Mutations in a minibinder against a Xanthomonas SPOR domain-containing protein

Target sequence: MAPNVPDPRDDLAREHGQVIAVSEVDGTTAYSVLQSGHVGPAAMRYKGSSGVHWAVFPSADEAVAAARMANRYDVGGFHSVTVLPHEDAPDDAEHFDSAEDWLMS

Starting binder, 87 residues: ESLFAILFATYREARRQAGGSREARRARRAFREAARYELREAEALGDTDDEALFERLFSHFIRLMRPAPALVRRAERRVRRERRRRQ

Here is the predicted structure of the unmutated complex.
């Protein structure tokens, strides 16, 4: 890895203030930028070869579970998985009742 | 490509082949419910044995969705190739 490659964590922290690793598997990391004590819906943004995708969940717990599943099970070959406030997601983002529903979709 | 990616790609192809009949929808629902149970149990127990989890999920897929034998054979070949790569 080239030493001058930007650290994605630094960019997220600059944009959102707080960044927490929610999954680290074989050098691939999923992050959350949710504030401590977040209440209400949360989104997962995930990047693959076909572009940027979004999923909205009823809670932070489900969004984090989905991010862990995306990172751990390598479904779809995703490169960047981030949990964000639901307001960051497009208005037409698909909603899921649970992380498992997203994984099986 | 992980074993889970192979499983879910195969599941999606089986779903496409089966179409939208009531029987096909029932089979898909049964598999999704079995898979949801296994995934939640593995998370609850902190189970990191992905091979064992994959084997249980693949068994449920075969039993409940009854996919075409050719599709199963292709999936099994991909699984064998992936296992050799990981050695």
């Amino acid at each position: 890895m080239a030493p001058n490659v930007p650290d994605p964590r630094d960019d997220l922290a600059r944009e959102h203030g707080q960044v927490i690793a929610v999954s680290e598997v074989d050098g691939t990391t999923a992050y959350s930028v949710l504030q401590s004590g977040h209440v209400g819906p949360a989104a997962m943004r995930y990047k693959g070869s076909s572009g940027v995708h979004w999923a909205v969940f009823p809670s932070a717990d489900e969004a984090v579970a989905a991010a862990r599943m995306a990172n751990r099970y390598d479904v779809g070959g995703f490169h960047s998985v981030t949990v964000l406030p639901h307001e960051d997601a497009p208005d037409d983002a698909e909603h899921f009742d649970s992380a498992e529903d997203w994984l099986m979709s | 490509e992980s074993l889970f990616a192979i499983l879910f790609a195969t599941y999606r192809e089986a779903r496409r082949q089966a179409g939208g009949s009531r029987e096909a929808r029932r089979a898909r629902r049964a598999f999704r419910e079995a898979a949801r149970y296994e995934l939640r149990e593995a998370e609850a127990l902190g189970d990191t044995d992905d091979e064992a989890l994959f084997e249980r999920l693949f068994s449920h897929f075969i039993r409940l969705m009854r996919p075409a034998p050719a599709l199963v054979r292709r999936a099994e070949r991909r699984v064998r190739r992936e296992r050799r790569r990981r050695q």

The site on this SPOR domain-containing protein includes the target's helical residues Met69, Tyr73, Leu103 and Met104, with Val75 and Ser105 in loops. Charged target side chains, including Glu62, Arg68, Arg72, Glu100 and Asp101, accompany them. The binder approaches with three helices.

All structures and binding effects described here are computed, and none is measured. Each mutant is built from and compared with the incumbent, the best design so far.

1. What does L39S do in the binder's second helix? Prediction: binding is greatly reduced. Binder Leu39 rests against target Tyr73 and Glu100, whereas the mutant has no reliable bound arrangement. In this background, small, polar serine probably cannot make up for leucine's packing.

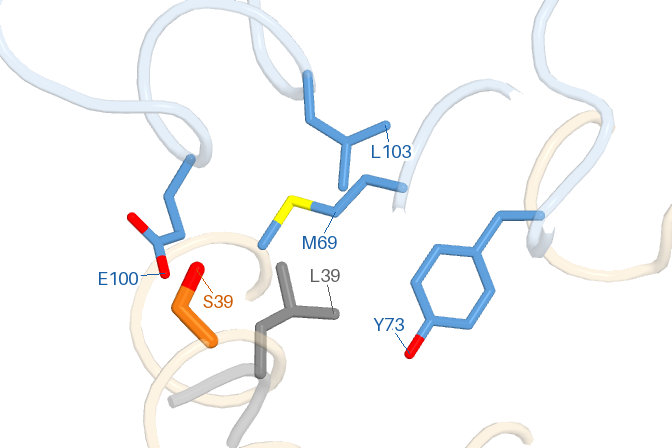
L39S overlaid on the earlier pose, with the old side chain gray, the new one orange, and target Met69, Tyr73, Glu100 and Leu103 blue. Only one of the repeated predictions is pictured each time, with dashes for its possible hydrogen bonds; the text follows the consensus of the predictions, so the two can differ.

2. How does E1Q, at the binder's amino terminus, fare? Prediction: binding is essentially unchanged. Neither glutamate nor glutamine keeps a lasting contact with the target, so this charge appears to matter little. The starting design remains the incumbent.

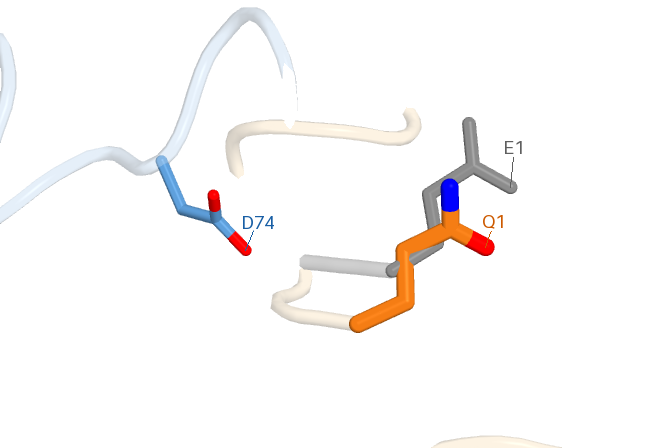
E1Q with target Asp74.

3. What follows from pairing F8I with R32Y? Prediction: the modelled interaction stays about as strong. In the first helix, binder Ile8 keeps phenylalanine's contact with target Val75 but loses Leu103 and Met104. In the second, Tyr32 trades arginine's salt bridge to target Asp101 for a hydrogen bond and lies against Glu100, Asp101 and Met104. A loss and a gain may cancel; neither mutation is kept.

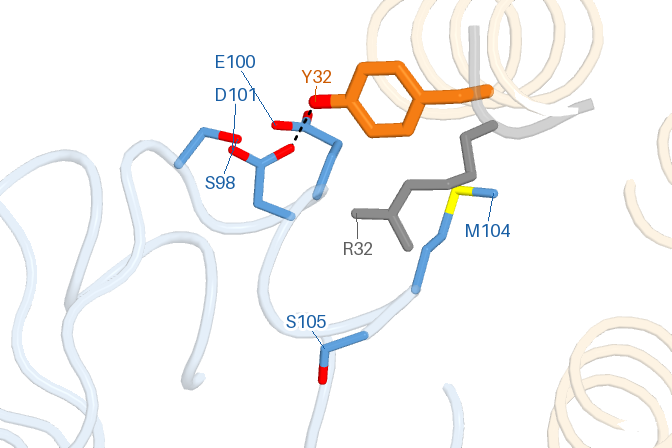
R32Y with target Glu100, Asp101 and Met104.

4. What about R32F alone? Prediction: binding is improved. Binder Arg32 forms a salt bridge with target Asp101 and a hydrogen bond to the Met104 backbone. Phenylalanine gives up both but extends the packing from Met104 to Glu100 and Asp101, which plausibly repays the loss here. R32F is carried forward.

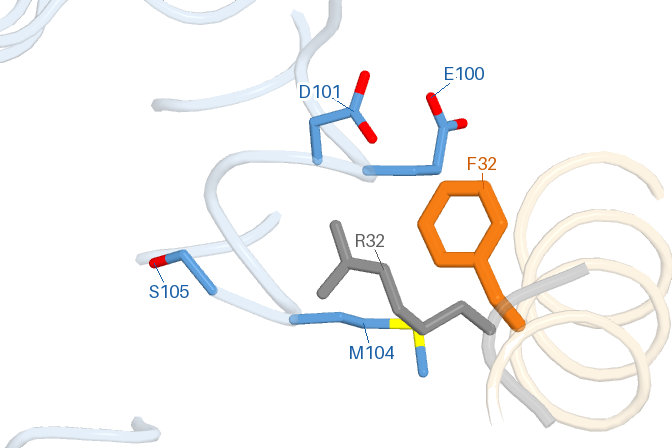
R32F with target Glu100, Asp101 and Met104.

5. How do L39K and L53S act together? Prediction: the modelled interaction gets much weaker. Both binder leucines, from the second and third helices, touch target Tyr73, and the mutant finds no dependable placement. Stripping nonpolar cover from that ring is a likely cause, though the two effects cannot be separated.

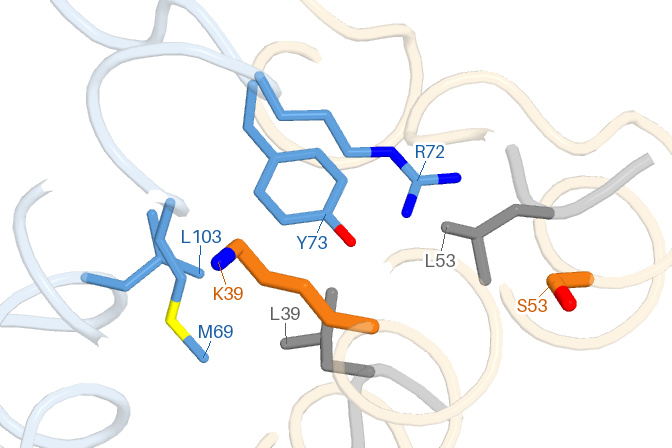
L39K and L53S on the earlier pose, with target Met69, Arg72 and Tyr73.

6. What happens with F4K and F8L? Prediction: binding is sharply reduced. Binder Phe4 meets target Tyr73, while Phe8 spans target Val75, Leu103 and Met104. With both rings gone, no convincing complex forms, suggesting that the first helix relies on at least one of them.

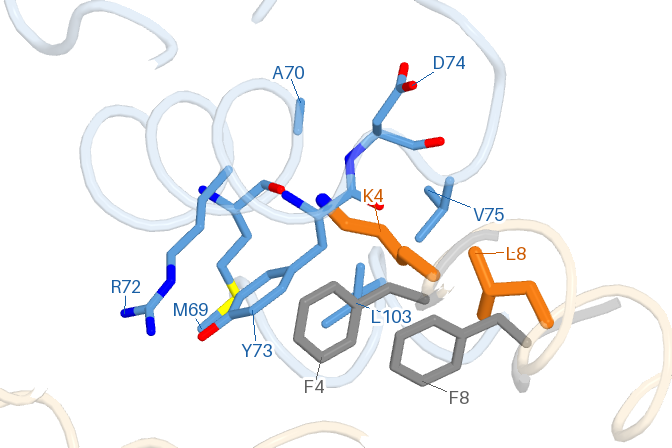
F4K and F8L on the earlier pose, with target Tyr73, Val75 and Leu103.

7. What does L39S do now that the binder carries Phe32? Prediction: this mutant is expected to bind far worse. The incumbent's Leu39 leans on target Tyr73, and with serine the binder's placement is again uncertain. Phe32 apparently does not compensate.

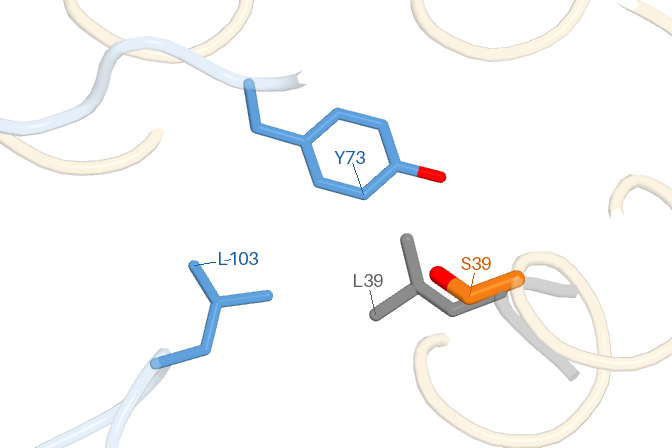
L39S on the earlier pose, with target Tyr73 and Leu103.

8. How does F8I fare by itself? Prediction: binding is greatly reduced. Binder Ile8 reaches target Leu103 and Met104 but loses Val75, and binder Ala35 parts from target Met104. Isoleucine seems too small to span the patch. Its neutral showing alongside R32Y suggests that the cost depends on its neighbours.

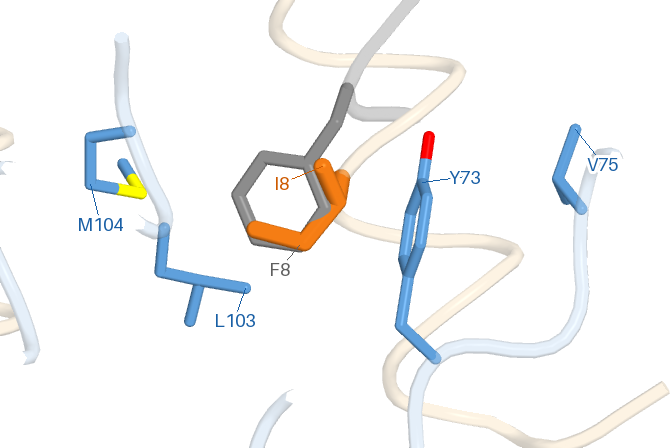
F8I with target Val75, Leu103 and Met104.

9. What is the effect of L53Q? Prediction: the modelled interaction becomes far weaker. Binder Leu53 sits against target Tyr73, and the glutamine mutant has no well-defined bound position. A polar amide is probably a poor substitute for leucine beside this part of the ring.

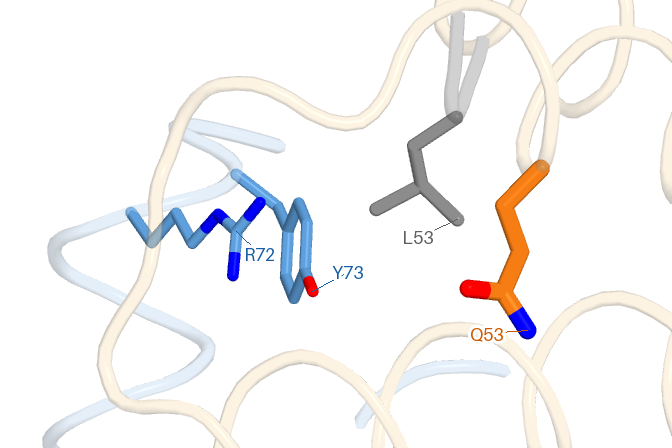
L53Q on the earlier pose, with target Arg72 and Tyr73.

10. What does R12D do in the first helix? Prediction: binding is severely reduced. Binder Arg12 hydrogen-bonds to the backbone of target Leu103 and Ser105; with aspartate, no reliable complex emerges. A short, negative side chain cannot donate such bonds and may be repelled by backbone oxygens.

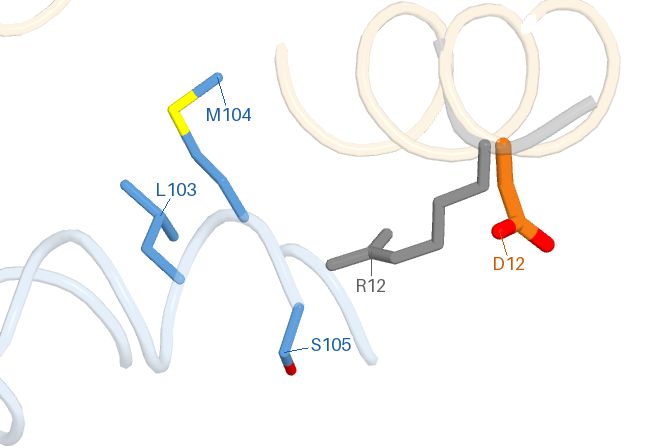
R12D on the earlier pose, with target Leu103, Met104 and Ser105.

11. And R12M? Prediction: the mutant is predicted to bind much worse. Methionine is long and uncharged, yet it cannot reproduce arginine's bonds to the target backbone, and the binder again lacks a settled placement. Hydrogen bonding or positive charge, beyond length alone, seems necessary.

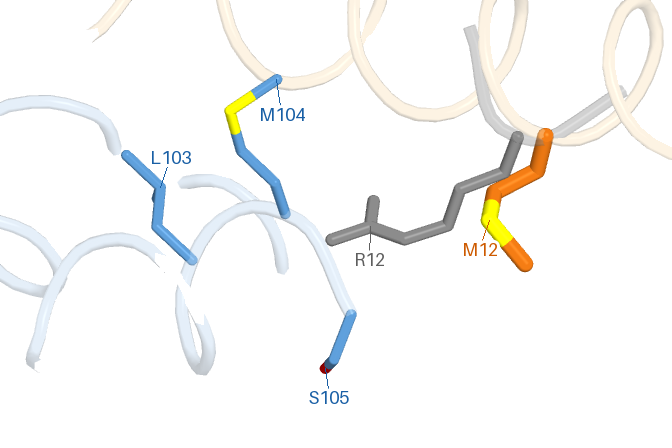
R12M on the earlier pose, with target Leu103, Met104 and Ser105.

12. What comes of A35V in the second helix? Prediction: the modelled interaction gets stronger. Both side chains touch target Met104, and valine's two extra carbons probably fill the space more snugly. Elsewhere, binder Ser2 gains a hydrogen bond to the target's Asp74 backbone, binder Ala5 meets target Val75, and binder Arg36 pairs with target Glu62. A35V joins R32F in the incumbent.

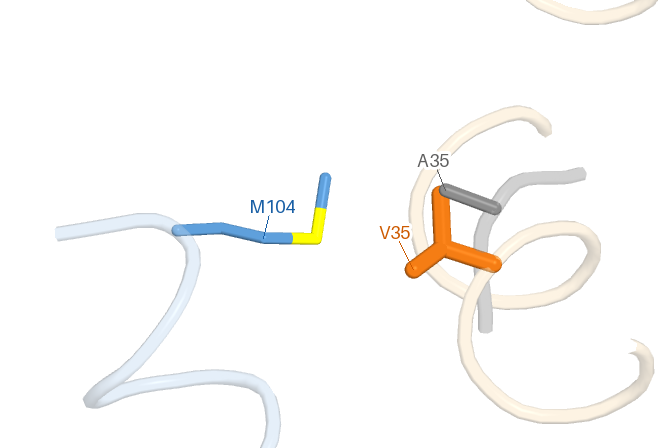
A35V with target Met104.

13. How does R28A fare? Prediction: binding is greatly reduced. Neither arginine nor alanine at this second-helix position holds a steady contact with the target. The binder's Ser2 and Ala5 lose their links to target Asp74 and Val75, but direct contacts do not explain the result.

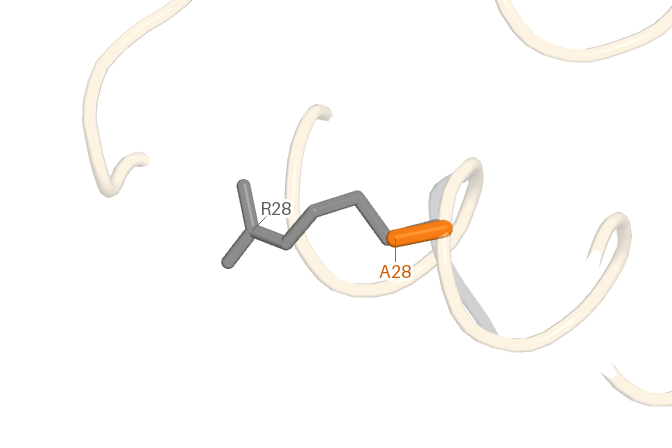
R28A, with the old binder laid onto the new pose and no target residue near enough to draw.

14. What if R28A comes with F32R? Prediction: binding is about unchanged. Binder Ala28 still has no lasting target contact, while Arg32 keeps phenylalanine's packing partners and adds a salt bridge to target Asp101. Restoring a positive charge nearby may offset the removal of binder Arg28. The incumbent stays.

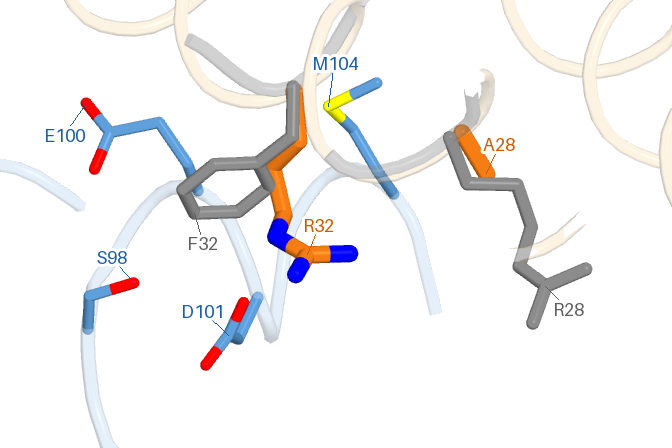
R28A and F32R with target Glu100, Asp101 and Met104.

15. What does F8W do? Prediction: the modelled interaction weakens greatly. Binder Trp8 retains target Val75 and Leu103 and hydrogen-bonds to the Tyr73 backbone, but loses Met104. Although binder Tyr11 gains a bond to the target backbone, the contacts that arrived with A35V disappear. The larger ring may shift the binder.

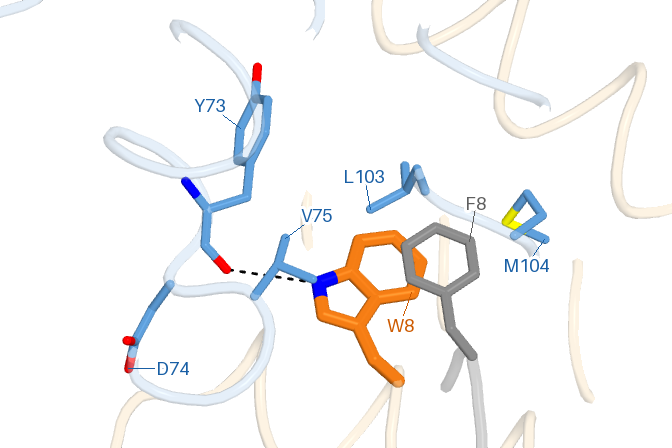
F8W with target Tyr73, Val75, Leu103 and Met104.

16. What is the effect of A5V in the first helix? Prediction: binding is strongly reduced. Valine touches target Val75 as alanine does, but binder Ser2 loses its bond to target Asp74, and binder Arg36 its salt bridges to target Glu62 and Glu100. The added bulk may wedge the surfaces apart.

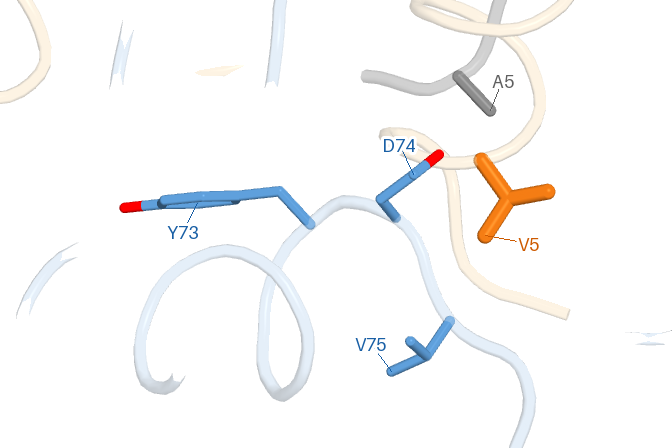
A5V with target Tyr73, Asp74 and Val75.

17. How does L39Q fare? Prediction: this mutant is expected to bind far worse. Binder Leu39 now contacts target Met69 and Tyr73; glutamine keeps the former and hydrogen-bonds to the latter. Some packing is gained elsewhere, but the binder's Ser2, Ala5 and Arg12 lose contacts with target Asp74, Val75 and Ser105, respectively. Accommodating the amide may displace the first helix.

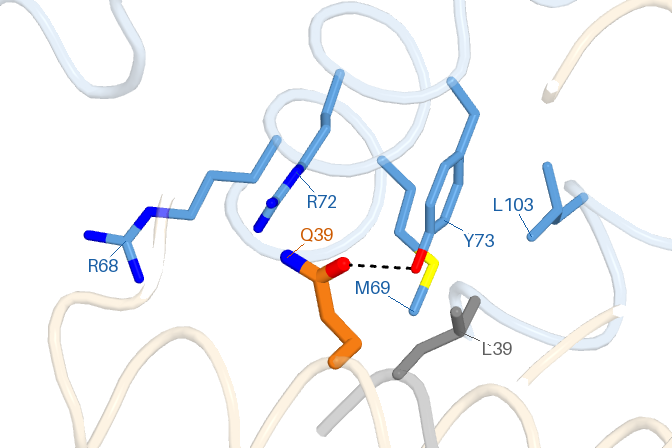
L39Q with target Met69, Arg72 and Tyr73.

18. What follows from combining F32K and L39S? Prediction: binding is improved. Binder Lys32 keeps the packing against target Glu100 and Met104 and adds a salt bridge to Asp101. Binder Ser39 exchanges leucine's packing for a hydrogen bond to target Tyr73. The binder's Phe8, Glu43 and Leu53 newly touch target Tyr73, Arg68 and Arg72, respectively, although binder Ser2 and Ala5 lose contacts. With Val35 and Lys32 present, serine may let the helix settle differently, but neither mutation can be credited alone. Both are carried forward.

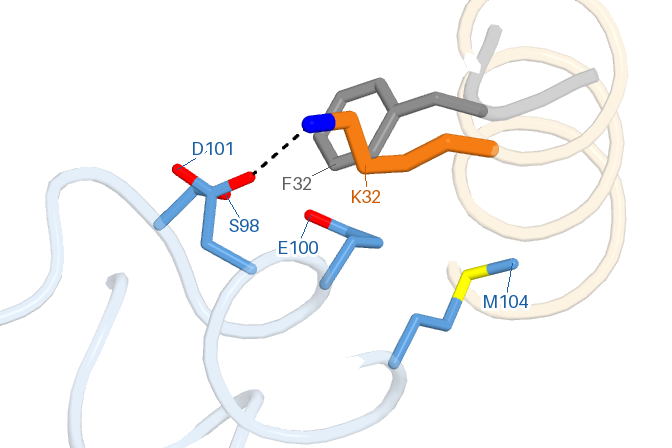
F32K with target Glu100, Asp101 and Met104.

19. What does V35L do? Prediction: the modelled interaction is much the same. Leucine reaches beyond target Met104 to Glu100 and Leu103. Binder Tyr11 gains a hydrogen bond to the target's Met104 backbone, while binder Arg15 loses one to Ser105. These changes may balance, and the incumbent keeps Val35.

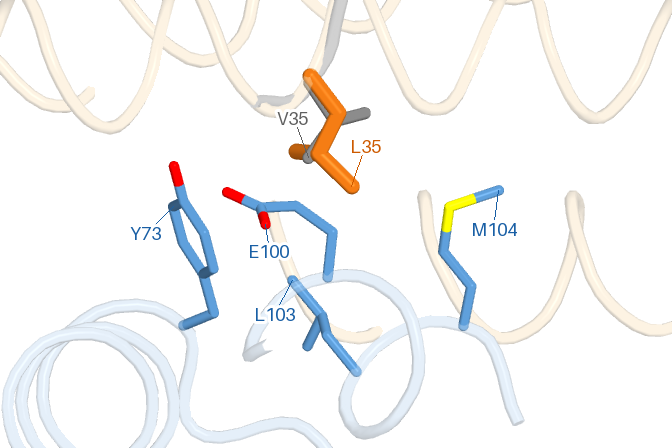
V35L with target Glu100, Leu103 and Met104.

The best design overall is mutant 18, which differs from the start by R32K, A35V and L39S and is predicted to bind far better.

Final sequence: ESLFAILFATYREARRQAGGSREARRARRAFKEAVRYESREAEALGDTDDEALFERLFSHFIRLMRPAPALVRRAERRVRRERRRRQ

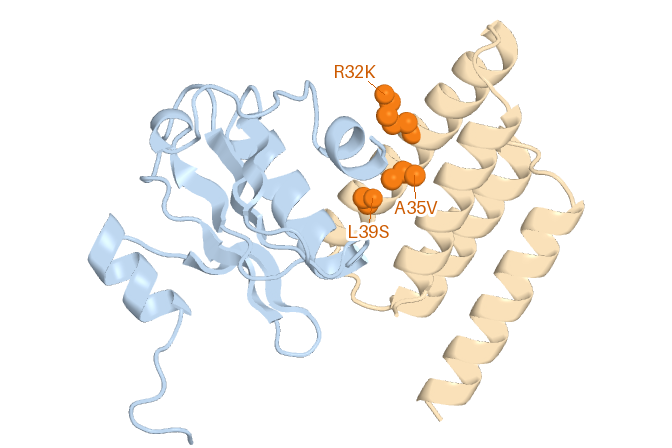
The final complex, with the target pale blue, the binder pale orange, and R32K, A35V and L39S as orange spheres.

The predictions favor a binder that covers target Tyr73 and Met104 with well-fitted nonpolar side chains. The binder's Phe4, Leu53 and Leu57 meet the tyrosine, Phe31 and valine or leucine at 35 meet the methionine, and Phe8 spans both. Around this core, they favor binder Arg12 bonding to the target backbone. The best model also pairs binder Lys32 with target Asp101, binder Arg36 and Arg40 with the target's glutamates, and binder Glu43 and Asp50 with its arginines.

Binder position 32 accepts aromatic or long, positive side chains, depending on its neighbours. Position 39 favors leucine over glutamine, with serine succeeding only alongside Lys32 and Val35. The predictions argue against extra bulk at 5, a lone change of size at 8, a polar residue at 53, replacing Arg12, or removing Arg28 by itself.